The target is a carrier domain-containing protein from Bacteroidales.

Target sequence: MELKDFIGKFVSQFEEEDPAIFEADLDFHELDSWSSLTSLSVVAMVYQEYGVELDTQDVRNADTIEDLFNIVKERKA

Starting binder sequence: SIKDEIKLVFERGVGQLIKSFYKTMREIRKLVKGLGSERAVRQFDDFQKDLEAILADAILSARAALYSFLDNN

Predicted complex (target, then binder):
Amino acid sequence: MELKDFIGKFVSQFEEEDPAIFEADLDFHELDSWSSLTSLSVVAMVYQEYGVELDTQDVRNADTIEDLFNIVKERKA
Amino acid sequence: SIKDEIKLVFERGVGQLIKSFYKTMREIRKLVKGLGSERAVRQFDDFQKDLEAILADAILSARAALYSFLDNN
Repeated sequence: MELKDFIGKFVSQFEEEDPAIFEADLDFHELDSWSSLTSLSVVAMVYQEYGVELDTQDVRNADTIEDLFNIVKERKA
Repeated sequence: SIKDEIKLVFERGVGQLIKSFYKTMREIRKLVKGLGSERAVRQFDDFQKDLEAILADAILSARAALYSFLDNN
């Protein structure tokens, strides 16, 4: 499970955003396009791609894309 | 497991629904811009935020109902 691949899948949830801003340390809660609905699209993506069940609190508690990746990686292992 | 497969189908549907919603919002927003009113565009953006909240609540409720169904069967 690779961080680069996770970022790519995360980016695909935000079709209107510039892909270049999606670095590992992005605080994605600061995005104008971030909402309760986009948080659910991320939860759905993580289940589809990694088989890991996140809840909205997991997404809220992750500060960056890398933080979310590490949560997913721990639960998948 | 059959329960895991049901969850996968549900989450795939959620992902597709959200993508379709945003595609529709972008298409309507383009048309709203055609009205030539900055006020109309701002009103549409506020309206979209309201719809996002309604849809998110519906998805959360549907997921809770699904998990309850799976737990009871």

All structures and effects on binding described here are computed, and none has been tested by experiment.

The first candidate, Leu55Met in the binder's second helix, is predicted to be neutral. Leucine and methionine both rest against target Leu37, so a more flexible hydrophobic side chain appears to do the same job. The starting design remains the parent sequence.

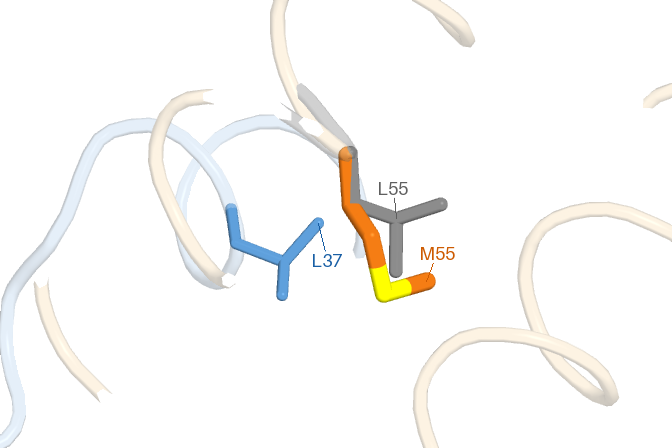
Leu55Met beside target Leu37, with the old side chain in gray, the new one in orange and the target in blue. Dashes in these pictures mark polar contacts in a single prediction; a bond that most other predictions lack is treated as absent in the text.

Asp4Tyr, near the start of the first helix, scores level with the parent sequence and is not kept. A backbone hydrogen bond with target Tyr47 gives way to packing against that residue. Nearby, binder Tyr67 comes to lie against target Glu53, while binder Lys7 stops doing so. These gains and losses may simply cancel.

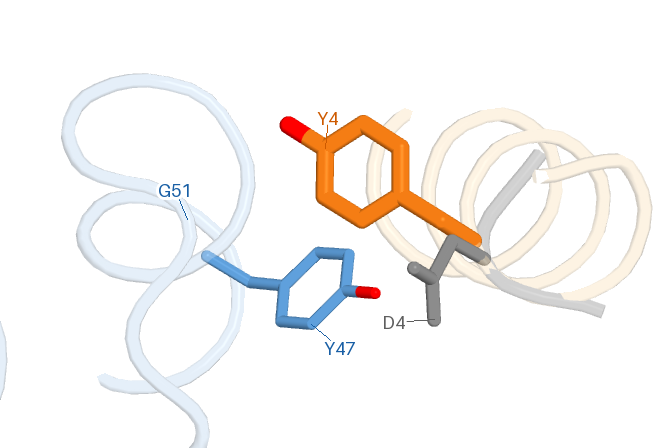
Asp4Tyr with target Tyr47 and Gly51.

Phe44Leu/Asp50Ala is predicted to be beneficial and becomes the parent sequence. Both positions lie in the second helix, and neither touches the target consistently before or after, so contacts do not explain the gain. Alanine favors a helix more than aspartate does and may steady the fold, but the two swaps cannot be credited separately.

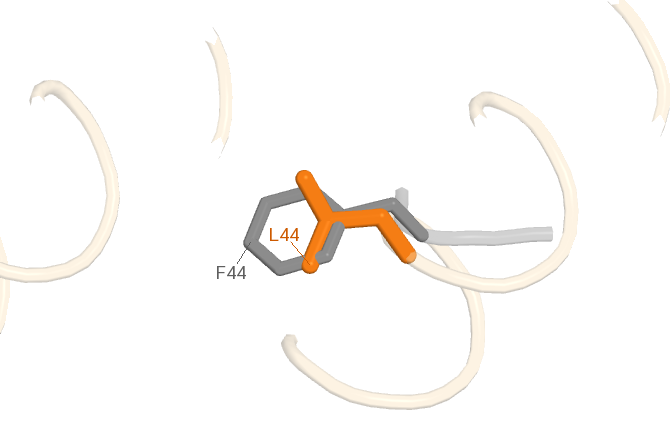
Phe44Leu, with no target residue close enough to draw.

Lys7Val/Glu52Phe is expected to hurt binding badly, and the parent sequence stands. In the parent, binder Lys7 lies against target Tyr47 and forms a salt bridge with target Glu53, while binder Glu52 touches target Leu37. The candidate has no reliable modeled placement, so its contacts are unknown. Valine cannot supply the salt bridge, and phenylalanine might crowd Leu37. Either could be responsible.

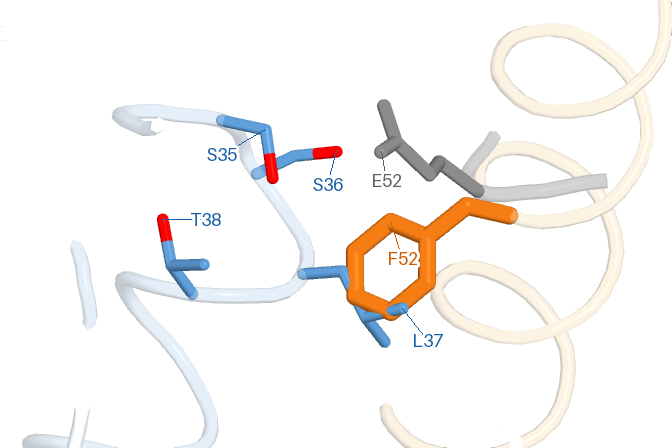
Glu52Phe laid onto the parent's pose, with target Ser35, Ser36, Leu37 and Thr38.

Gly15Arg/Ala56Val scores below the parent sequence and is dropped. In the first helix, glycine only grazes target Ala44 and Gln48. Arginine lies along both and along target Met45, hydrogen-bonds to Gln48 and forms a salt bridge with target Glu49. In the second helix, Val56 keeps alanine's contacts with target Ser36 and Leu37 and adds Leu40.

Binder Arg12 also reaches target Gln48, and binder Lys19 pairs with target Glu15. However, the backbone hydrogen bonds linking binder Asp4 to target Tyr47 and binder Glu11 to target Gln48 disappear. The added bulk may shift the first helix enough to outweigh the new contacts.

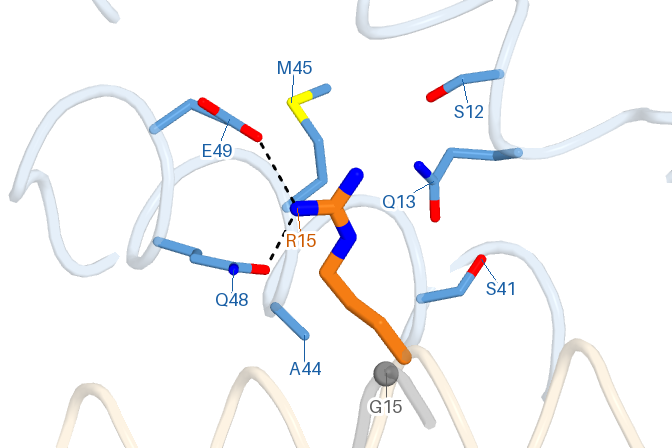
Gly15Arg with nearby target residues, including Ala44, Met45, Gln48 and Glu49.

Glu11Lys/Leu60Phe is computed to be strongly unfavorable and is discarded. In the parent sequence, binder Glu11 sits against target Ala44 and Tyr47 and makes the backbone hydrogen bond with Gln48, while binder Leu60 covers target Leu40. No dependable bound arrangement emerges for the candidate. The charge reversal or the larger ring could be at fault, and the pair does not reveal which.

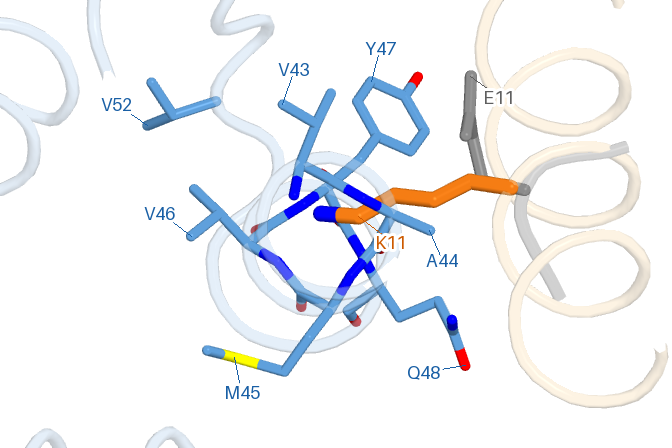
Glu11Lys overlaid on the parent's pose, with target residues including Ala44, Tyr47 and Gln48.

With Glu11Gln/Ile59Gln, the binder is predicted to bind much worse, so neither swap is kept. Gln11 preserves the glutamate's contacts, but Gln59 in the second helix scarcely reaches target Leu40, against which isoleucine sits snugly. Losing this hydrophobic contact is the likelier cause, although it is not tested alone. New polar links do not compensate: binder Arg63 reaches target Glu53 and the backbone of Leu54, and binder Tyr67 hydrogen-bonds to Glu53.

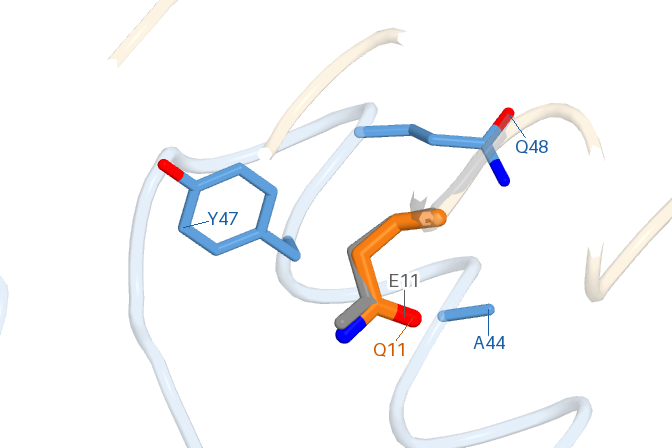
Glu11Gln with target Ala44, Tyr47 and Gln48.

Arg26Ala/Ala56Val is expected to make little difference and is not carried forward. Alanine at position 26 of the first helix still touches target Glu16 but loses arginine's salt bridges to Glu15 and Glu16. Binder Lys23 now contacts Glu15 and binder Arg29 pairs with Glu16, so neighboring basic residues may cover the loss. Val56 again adds target Leu40. Its apparent tolerance here points to Gly15Arg as the more probable liability in the earlier pair.

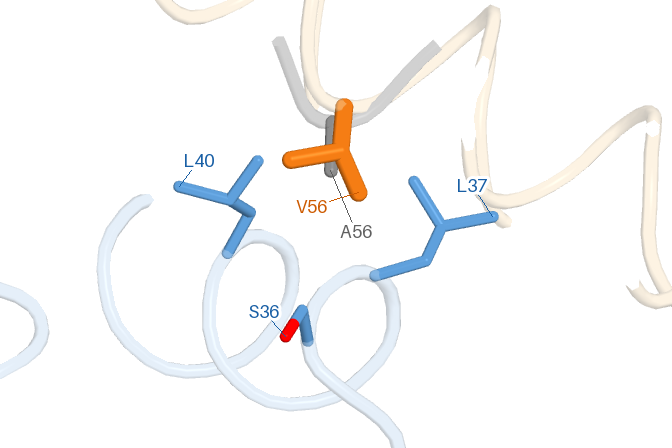
Ala56Val with target Ser36, Leu37 and Leu40.

Glu11Tyr is computed to be favorable and joins Phe44Leu/Asp50Ala in the parent sequence. Like glutamate, tyrosine lies against target Ala44 and Tyr47 and retains the backbone hydrogen bond with Gln48. Binder Tyr67 also settles against target Glu53 and hydrogen-bonds to it. An aromatic ring plausibly covers the Ala44 and Tyr47 surface better than a carboxylate does, and it removes a negative charge facing an acidic target. Because this is a single swap, the predicted gain can be assigned to it.

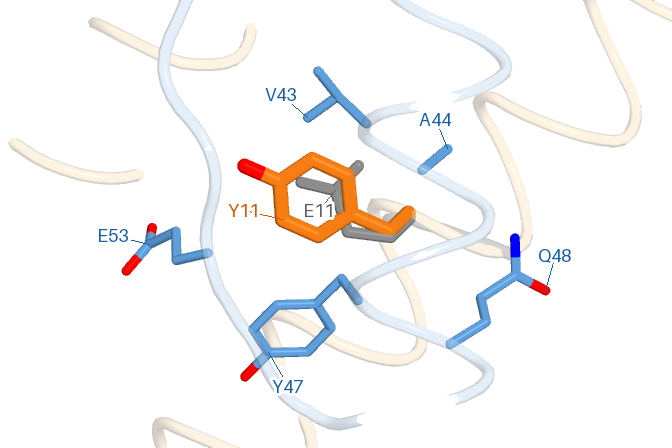
Glu11Tyr with target Val43, Ala44, Tyr47, Gln48 and Glu53.

For Tyr22Phe, in the first helix, the predicted effect is neutral, and tyrosine stays. Both rings lie against target Leu37 and Thr38, which suggests that the hydroxyl is dispensable. Hydrogen bonds appear between binder Lys49 and the backbone of target Asp32, and between binder Glu52 and target Ser35, without a net benefit.

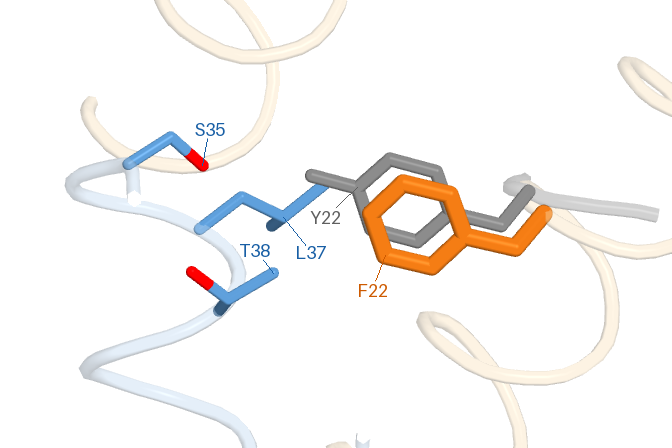
Tyr22Phe with target Ser35, Leu37 and Thr38.

Gly34Lys/Ala65Glu scores about the same as the parent sequence and is set aside. Position 34 in the first helix and position 65 in the second have no lasting contact with the target in either form, so the new charges have no steady partner there.

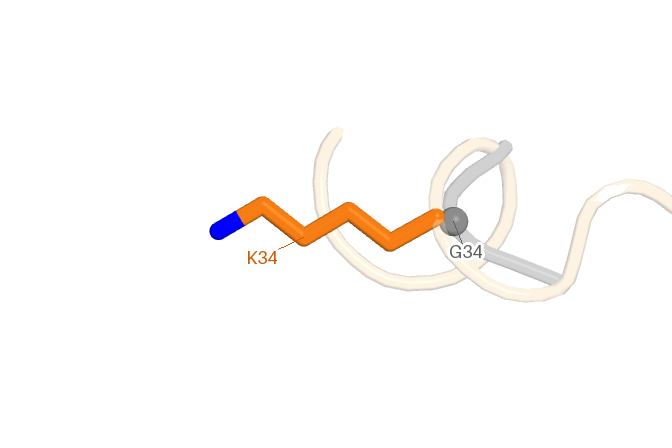
Gly34Lys, with no target residue within drawing range.

Ala64Asp is predicted to be neutral and is not adopted. Neither side chain engages the target from this spot on the second helix, which probably explains why the added acid is tolerated.

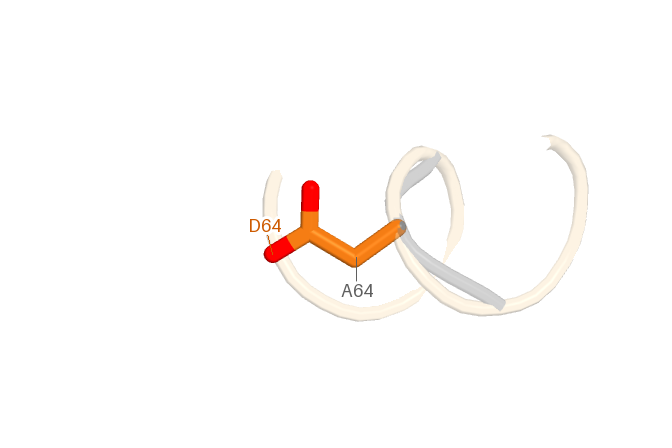
Ala64Asp, with no target residue near enough to show.

Ser61Glu, about a turn earlier on the same helix, is expected neither to help nor to hurt. Serine and glutamate both lack a steady target contact, and the parent sequence is unchanged.

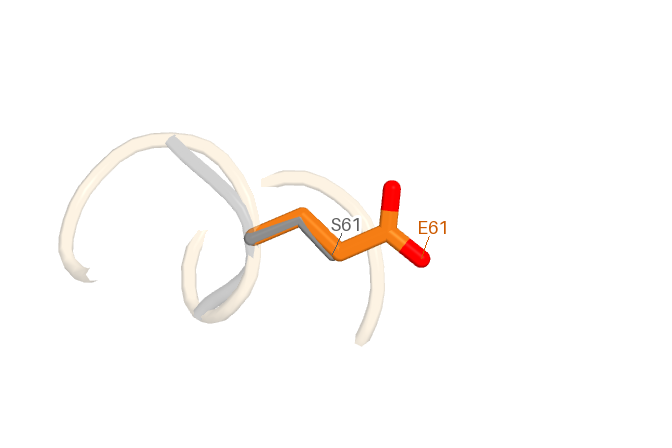
Ser61Glu, too far from the target for any of its residues to be drawn.

On its own, Gly34Lys also scores level with the parent sequence and is left out. The position again stays clear of the target. This makes it unlikely that the earlier pairing with Ala65Glu concealed large opposing effects.

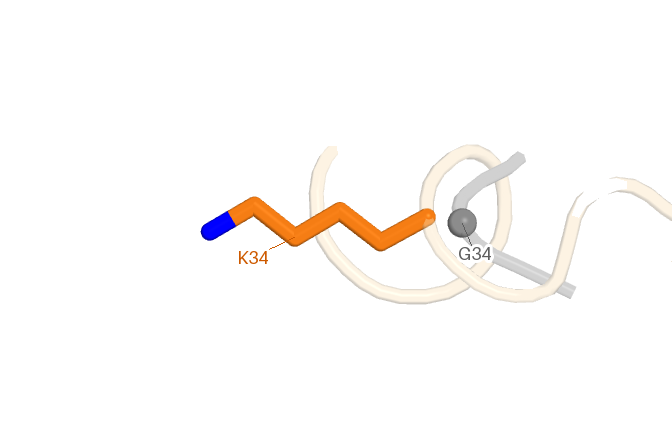
Gly34Lys as a single swap, with no target residue close enough to appear.

Ala56Gln is predicted to be deleterious, and alanine is retained. Glutamine keeps the contact with target Ser36, adds a hydrogen bond to it and reaches target Leu40, but it loses target Leu37. Alanine and valine both preserve that contact. The site therefore seems to suit a compact nonpolar side chain, with a new hydrogen bond being a poor trade for packing against Leu37.

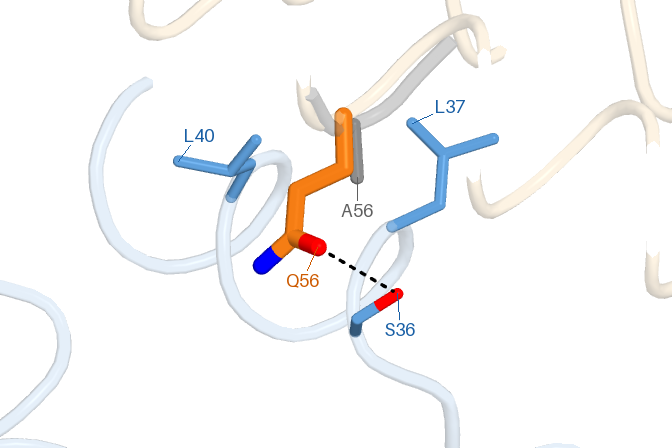
Ala56Gln with target Ser36, Leu37 and Leu40.

Val14His/Ile59Met scores far below the parent sequence and is rejected. In the first helix, valine rests on target Ala44, whereas histidine finds no steady contact. Met59 still lies against target Leu40. Binder Lys7 gains packing with target Glu53, and binder Arg63 hydrogen-bonds to the backbone of target Leu54. The lost Ala44 contact is the more visible defect, but both candidates that replace Ile59 are strongly unfavorable, so methionine may share the blame.

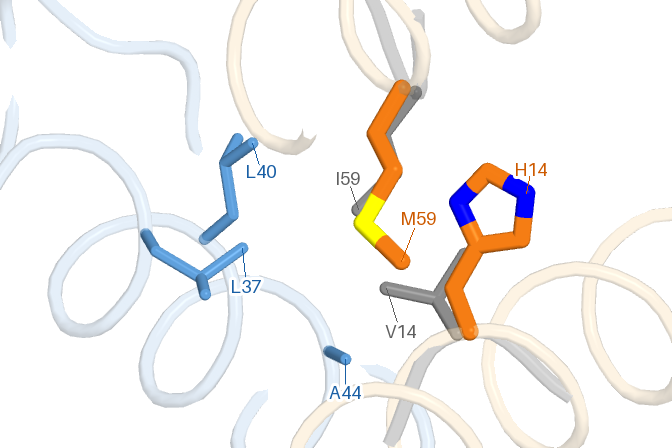
Val14His/Ile59Met with target Leu37, Leu40 and Ala44.

Phe47Leu/Arg63Ile, both in the second helix, is computed to leave binding about the same and is not kept. Binder position 47 has no consistent target contact with either residue. Arg63 only brushes target Val43 and Leu54, and isoleucine only brushes target Leu40. Binder Lys7 gains packing against target Glu53 as binder Tyr67 loses it, an apparently even exchange.

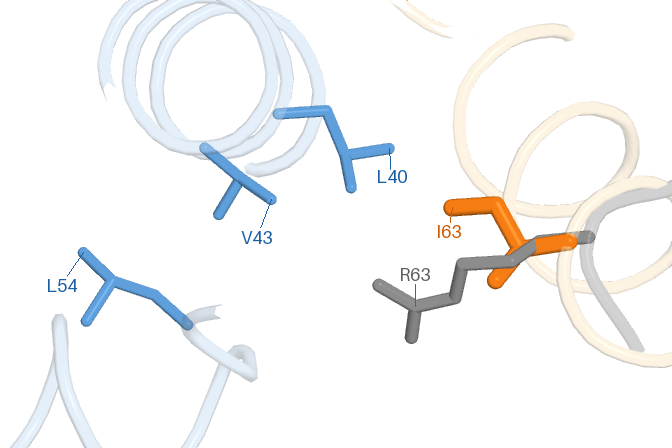
Arg63Ile with target Leu40, Val43 and Leu54.

The best design overall is Glu11Tyr/Phe44Leu/Asp50Ala. It is predicted to bind far better than the starting design, and its interface is modeled with confidence.

Final binder sequence: SIKDEIKLVFYRGVGQLIKSFYKTMREIRKLVKGLGSERAVRQLDDFQKALEAILADAILSARAALYSFLDNN

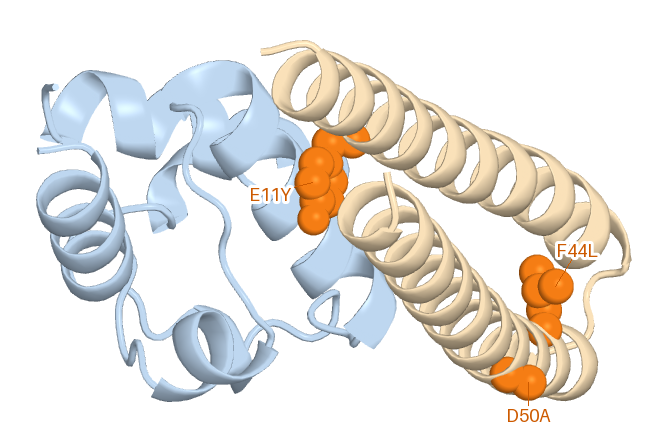
The final complex, with the target in pale blue, the binder in pale orange and the side chains that differ from the start as orange spheres.

The predictions favor close hydrophobic coverage of target Leu37, Leu40, Ala44 and Tyr47. Binder Ile18, Phe21, Tyr22, Glu52, Leu55 and Ala56 surround Leu37, while Ile18, Ile59 and Leu60 cover Leu40. Position 55 accepts leucine or methionine, position 22 accepts either tyrosine or phenylalanine, and position 56 is best kept small and nonpolar. Against target Ala44, Tyr47 and Gln48, the favored arrangement has tyrosine at binder position 11, flanked by Leu8 and Val14, with the backbone hydrogen bonds from Asp4 and Tyr11 intact.

At the acidic edges, binder Lys7 and Tyr67 meet target Glu53, and binder Arg26 meets target Glu15 and Glu16, although neighboring basic residues seem able to stand in for Arg26. Away from the interface, Leu44 and Ala50 are favored as a pair, while the swaps tried at binder positions 34, 47, 61, 64 and 65 matter little.

The predictions argue against glutamine at binder position 56. Less directly, since the evidence comes from paired swaps, they also discourage arginine at 15 and replacing Lys7, Val14, Glu52, Ile59 or Leu60. Extra hydrogen bonds and salt bridges are not expected to make up for lost hydrophobic packing on this target.